Shaping a helical minibinder against a Maribacter TonB-dependent receptor

The chemical problem at this site is to cover exposed hydrophobic side chains, mostly carried on loops, while accommodating the charges and backbone groups around them. The target is a TonB-dependent receptor from Maribacter, possibly just one domain of it.

Target sequence: MKQLLFVFLFVVFYNVSAQSNGVLSGKVLDAEIYNEPLLMASLSLKGTPWKAQTNFNGNFEITEVTPGRYTLQISFLGYETVEVPVEIKDGERLDVLQSLKAKSLPTLPASVVSAKEDYATDSQISGFKK

The starting binder has 75 residues: DEKEEFLKEVEEFIERLKKRVKKYGPGKMSEKEIDELFELIEDFRDFSLKQNNYSPPDKFFDRVDRGFDRVVENN

Modelled complex:
């Protein structure tokens, strides 16, 4: 009876050690344009060689990912980088949906922003008076 | 034709962006950031050619312009 239990546990452990790679896929959206698909966004699993880029529909796929826990980094020039903790299980297809926002403008008083607009207007007015 | 018009639009955008980088980039962007900016546009062009997708690139250009502005204004 105990021998049959060990054989059963050994077979179970032997089968569990056989793992298959997973797939991480998803879609990246542009919050600056009403969550339209974000083309050419860069995706990587930090500290690994696994990388992808979004297509015209904002979709990406990273294949042949060994099971594990990773940080998915999503970036685009001038946008806030998003980092998403993900766990890829044996043979799993995991889908994510992320929206990226452009980096905030520097924190400035409203009067400074208005002066910048007034400067453009003043340049127009100055050209007129010349 | 559609392909030639697309390539012309991409080239014209690159030239306009070069002027903006020259005007607003000094002290705000590293040479690496500048290289990555233009590499992004070239990758878009090459990807569009590979897919035979010559749709007007206006949205992509707007994103690049926005990204450029945010790099310049945050640096």
């Amino acid at each position: 009876m105990k021998q049959l239990l060990f054989v059963f546990l050994f077979v179970v452990f032997y089968n569990v050690s056989a793992q298959s790679n997973g797939v991480l896929s998803g879609k990246v959206l542009d919050a600056e344009i009403y969550n339209e698909p974000l083309l050419m966004a860069s995706l990587s699993l930090k500290g690994t060689p696994w990388k992808a880029q979004t297509n015209f529909n904002g979709n990406f796929e990273i294949t042949e990912v060994t099971p594990g826990r990773y940080t998915l980094q999503i970036s685009f020039l001038g946008y806030e980088t998003v980092e998403v903790p993900v766990e890829i299980k044996d043979g799993e297809r995991l889908d994510v949906l992320q929206s990226l926002k452009a980096k905030s403008l520097p924190t400035l008083p409203a009067s400074v922003v208005s002066a910048k607009e007034d400067y453009a207007t003043d340049s127009q007015i100055s050209g007129f008076k010349k | 034709d559609e392909k030639e018009e697309f390539l012309k639009e991409v080239e014209e955008f690159i030239e306009r962006l070069k002027k903006r980088v020259k005007k607003y980039g000094p002290g705000k962007m590293s040479e690496k950031e500048i290289d990555e900016l233009f590499e992004l546009i070239e990758d878009f062009r090459d990807f569009s050619l590979k897919q035979n997708n010559y749709s007007p690139p206006d949205k992509f250009f707007d994103r690049v312009d926005r990204g450029f502005d945010r790099v310049v204004e945050n640096n």

The binder's second and third helices face target Leu39, Met40, Phe56, Phe76 and Leu77. All structures and binding effects here are calculated, with nothing measured. Each mutant is compared with its parent, the best design so far.

We begin with N53W, which is predicted to weaken binding. Binder Asn53 sits in a loop against target Phe56. Tryptophan could in principle stack there, but the mutant has no reliable pose, so the indole may simply be too large.

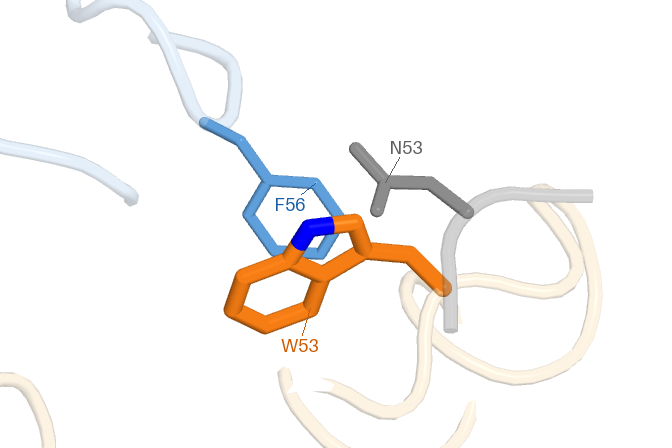
N53W beside target Phe56, with the old side chain gray, the new one orange and target residues blue. Throughout, dashed lines are the polar contacts of just the one model drawn; the description keeps to bonds found in a majority of the models.

If F60L is introduced, predicted binding weakens sharply. Binder Phe60, on the third helix, rests on target Leu39 and Met40. With leucine the complex is no longer modelled with confidence, suggesting that hydrophobicity alone cannot replace the broad ring.

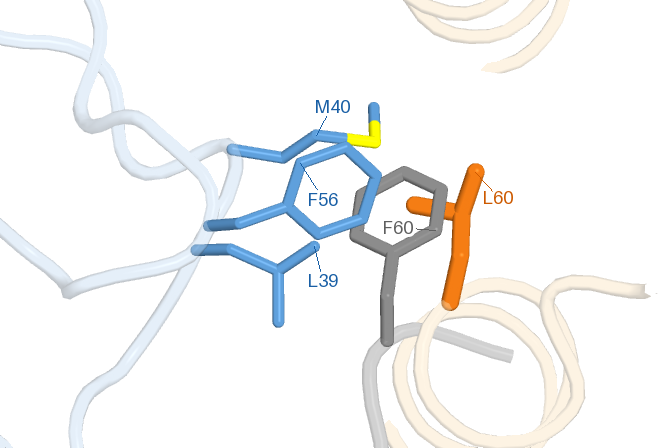
F60L with target Leu39, Met40 and Phe56.

For F47A, the computed affinity is far above the parent's. On the second helix, Phe47 lies against target Asn55 and Phe56; alanine keeps only Phe56. Binder Leu40 now reaches target Leu77 and binder Asp43 hydrogen-bonds to target Gln53, although binder Asn74 leaves target Pro106. Removing the ring probably lets the helix seat better. This mutant becomes the parent.

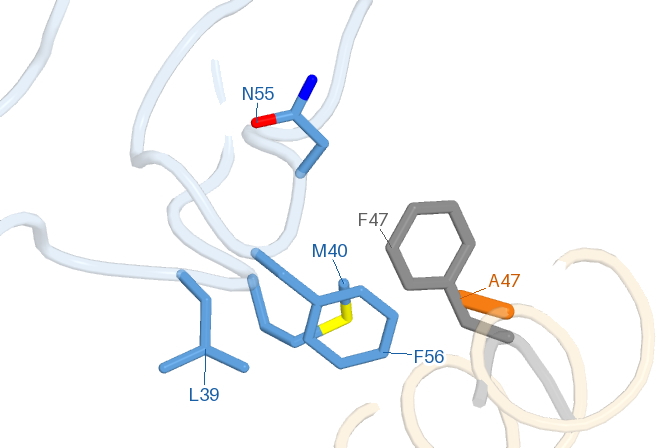
F47A with target Leu39, Met40, Asn55 and Phe56.

Next come L40F, A47S and V64D, together predicted to bind far worse. In the parent, Leu40 fits against target Met40, Phe76 and Leu77, Ala47 meets target Phe56, and Val64 grazes target Leu77. No dependable pose emerges. Crowding or added polarity on this greasy face could each be responsible.

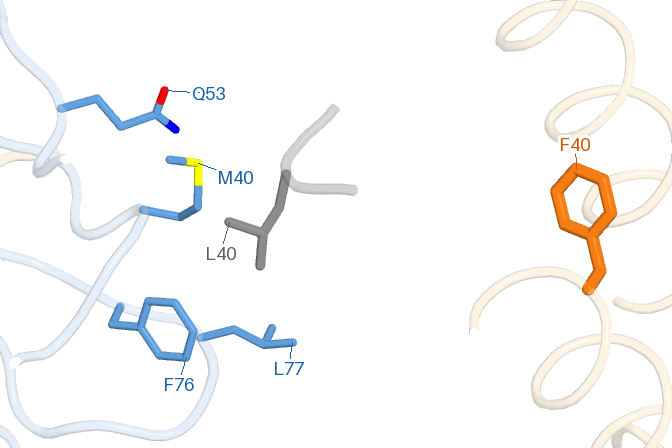
L40F, laid onto the parent's pose, with target Met40, Gln53, Phe76 and Leu77.

If we combine L37F, R63K and N74G, binding is expected to weaken. Phe37 still touches target Leu77, and Lys63 keeps the arginine's salt bridge to target Asp30 while adding one to target Glu36. Gly74, however, loses the hydrogen bond to the target's Ser104 backbone. The pose shifts, trading other contacts and breaking the bond from binder Asp43 to target Gln53. An extra salt bridge does not guarantee a better interface.

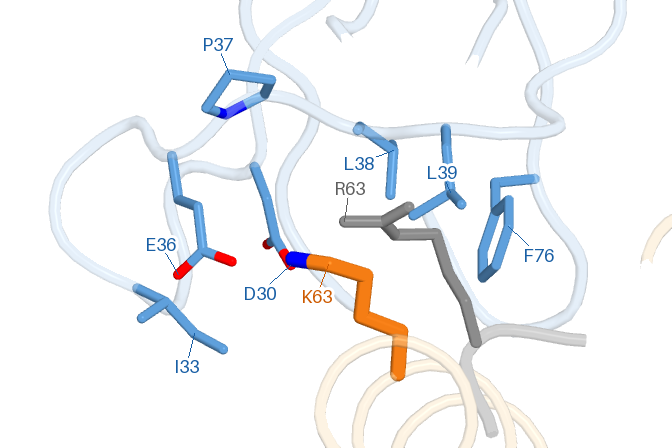
R63K with target Asp30, Ile33, Glu36, Pro37, Leu38, Leu39 and Phe76.

The predicted affinity of F60M falls far below the parent's. Methionine still reaches target Leu39 and Met40, but the binder moves. Its Arg66 gains a hydrogen bond to target Tyr79, while its Leu40 and Phe44 lose target Leu77 and Met40, respectively. As with leucine, I suspect the ring's shape is what is missing.

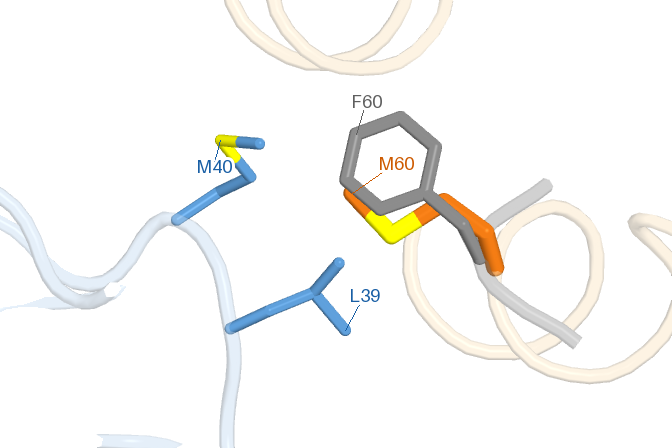
F60M with target Leu39 and Met40.

Taking L37W, F44M and R66L together, we find much weaker predicted binding. In the parent, Leu37 contacts target Leu77, Phe44 spans target Leu39, Met40 and Phe56, and Arg66 only brushes target Ile33. The mutant's placement is uncertain. Losing that central ring is a plausible cause, but it is not tested alone.

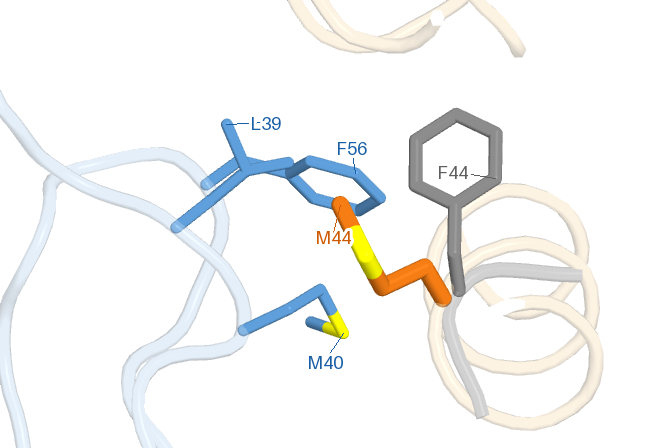
F44M, laid onto the parent's pose, with target Leu39, Met40 and Phe56.

If K22E is made, binding is expected to stay about the same. Neither side chain at this first-helix position holds a steady target contact, which fits the indifference to charge reversal, though the pose does shift. The parent is retained.

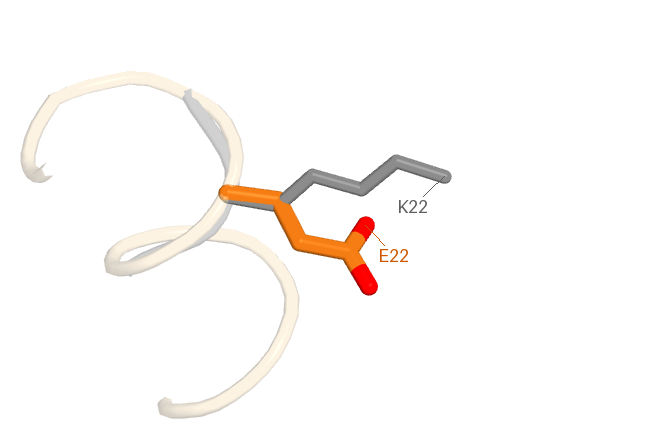
K22E, with the old binder laid onto the new pose and no target residue close enough to draw.

For A47G, computed affinity declines steeply. Glycine removes the methyl group that meets target Phe56 and also tends to destabilize helices. Either could explain the lack of a credible pose. Small seems to suit this position, provided some side chain remains.

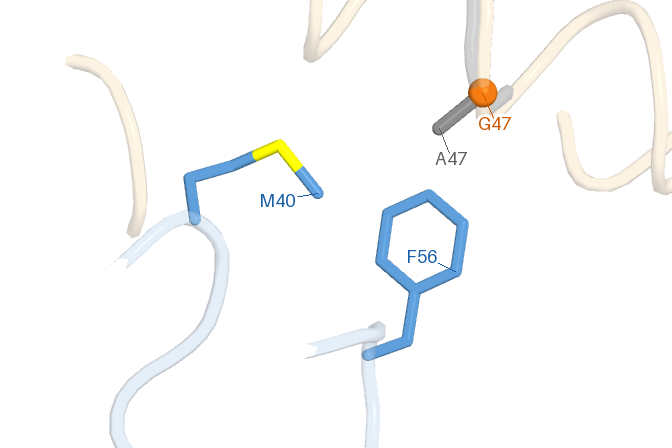
A47G, laid onto the parent's pose, with target Met40 and Phe56.

Now consider Q51Y, S55E and R63V, jointly predicted to improve binding. Tyr51, on the second helix, touches target Phe56 less than glutamine did, and loop position 55 has no steady contact before or after. Val63 keeps target Phe76 but gives up Leu38 and the Asp30 salt bridge. In the shifted pose, binder Arg66 takes over that bridge and meets target Glu32, while target Leu77 exchanges binder Leu40 for binder Glu33. This comparison cannot apportion the credit, and all three mutations enter the new parent.

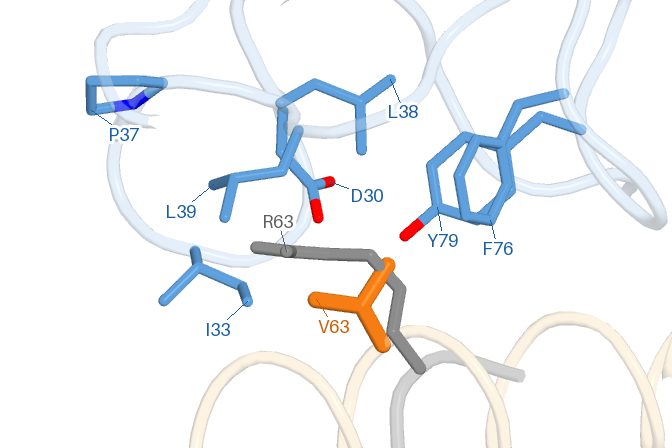
R63V with target Asp30, Ile33, Pro37, Leu38, Leu39, Phe76 and Tyr79.

If L40V, F60Y and D69E are introduced, predicted binding drops heavily, leaving no trustworthy pose. Valine shortens the side chain lying on target Met40 and Phe76, tyrosine brings a hydroxyl toward target Leu39 and Met40, and Asp69 has no steady contact to lose. The first two look likelier causes, but they cannot be separated.

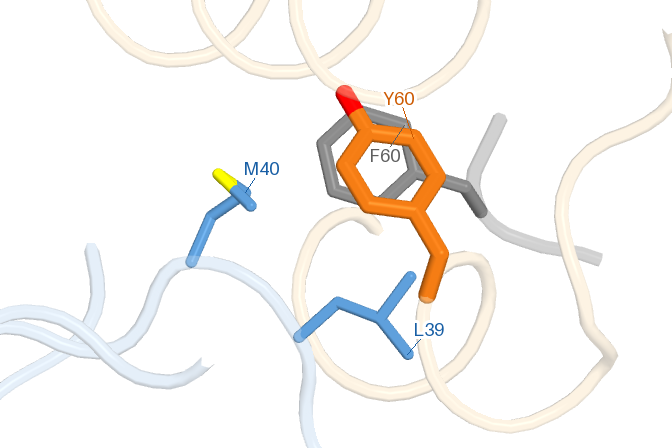
F60Y, laid onto the parent's pose, with target Leu39 and Met40.

The reversion Y51Q has a far lower predicted affinity than the parent. Glutamine regains contact with target Phe56, yet the distant salt bridge between binder Glu73 and target Lys116 disappears. Tyrosine therefore matters in this background, although its own faint contact does not explain why.

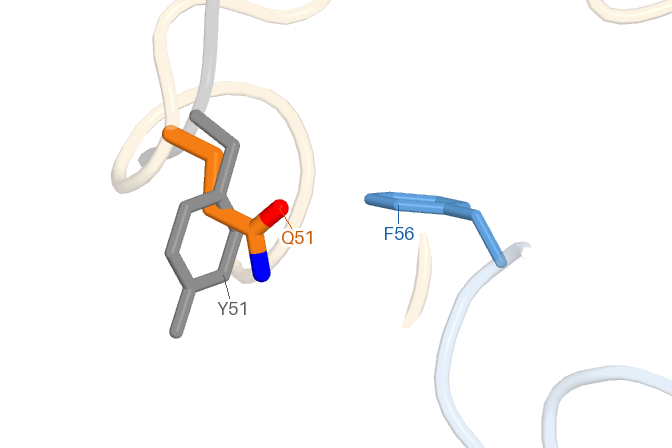
Y51Q beside target Phe56.

With E36R, G67N and E73P, the modelled result is much weaker binding and no convincing pose. Binder Glu36 skims target Leu77, and binder Gly67 skims target Leu77, Gly78 and Tyr79, where asparagine might not fit. Proline can disrupt the third helix and removes the charge that pairs with target Lys116. Any of these could contribute.

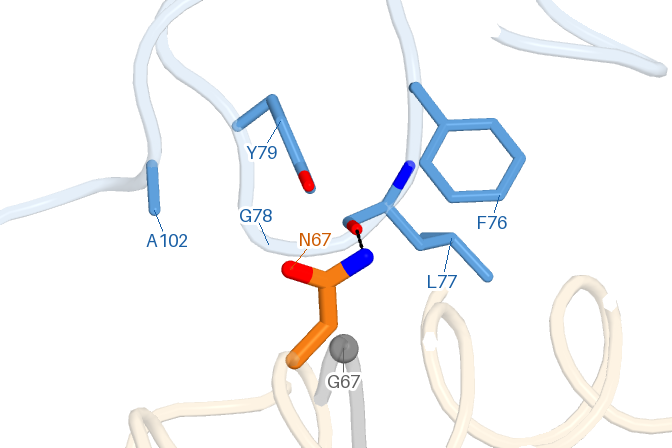
G67N with target Phe76, Leu77, Gly78, Tyr79 and Ala102.

If E33L, D69N and E73H are combined, binding is expected to weaken greatly. The parent's Glu33 lies on target Leu77, Asp69 makes no steady contact, and Glu73 meets target Leu105 and Lys116. Histidine is a poor partner for lysine, which may be why no firm pose appears, though all three mutations remove a negative charge.

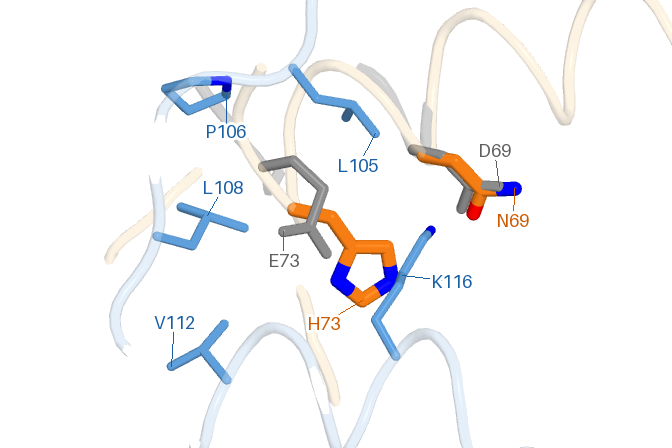
E73H and D69N, laid onto the parent's pose, with target Leu105, Pro106, Leu108, Val112 and Lys116.

For E33Q, F44L and R70M, computed affinity is far below the parent's, and the pose is unresolved. Glutamine neutralizes the residue beside target Leu77, and leucine replaces the ring across target Leu39, Met40 and Phe56. Binder Arg70 runs along target Gly78, Ala102, Lys103 and Leu105, donating a hydrogen bond to the Lys103 backbone that a methionine side chain cannot supply. The individual costs are unknown.

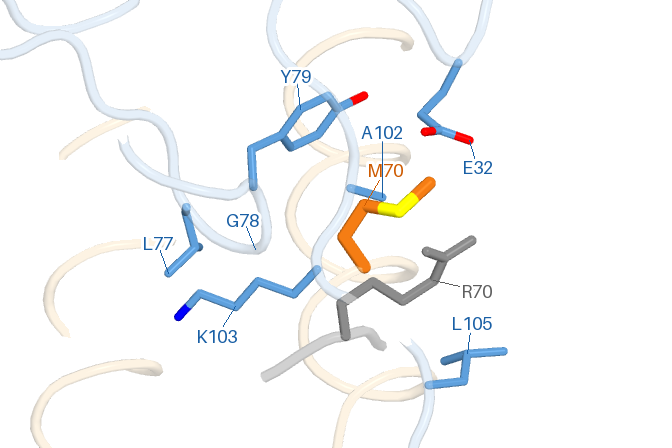
R70M with target Glu32, Leu77, Gly78, Tyr79, Ala102, Lys103 and Leu105.

On its own, E73N is predicted to bind far worse, with no secure pose. Asparagine is shorter and neutral, so I infer that glutamate's reach along target Leu105 and its charge beside target Lys116 are useful. That also fits the proline and histidine mutants.

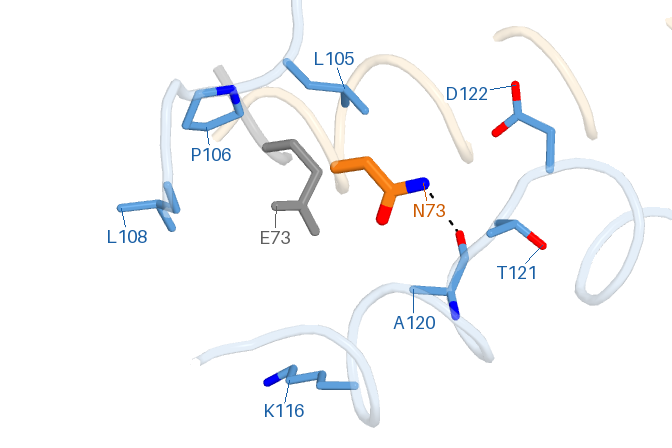
E73N with target Leu105, Pro106, Leu108, Lys116, Ala120, Thr121 and Asp122.

The best design overall carries F47A, Q51Y, S55E and R63V. Its interface is modelled with confidence, and its predicted binding is far better than the starting design's.

Final sequence: DEKEEFLKEVEEFIERLKKRVKKYGPGKMSEKEIDELFELIEDFRDASLKYNNYEPPDKFFDVVDRGFDRVVENN

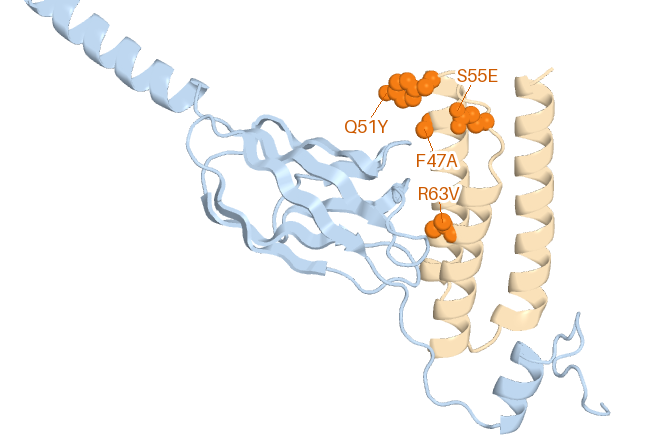
The final complex, with the target pale blue, the binder pale orange and side chains that differ from the start as orange spheres.

The predictions favor a closely fitted hydrophobic center. Binder position 60 wants phenylalanine over target Leu39 and Met40, rather than leucine or methionine. Beside target Phe56, they prefer alanine at binder position 47 to phenylalanine or glycine, asparagine at 53 to tryptophan, and, in the final background, tyrosine at 51 to glutamine. Binder Leu37, Leu40, Phe44, Val63 and Val71 complete the nonpolar face, although none is varied alone.

Around that center, the favored model pairs binder Glu73 with target Lys116, the best-supported polar preference. It also joins binder Arg66 to target Asp30, binder Asp43 to target Gln53, and binder Arg70 and Asn74 to the target's backbone. The predictions argue against removing the charge at 73, and against assuming that a larger side chain or an added contact means tighter binding.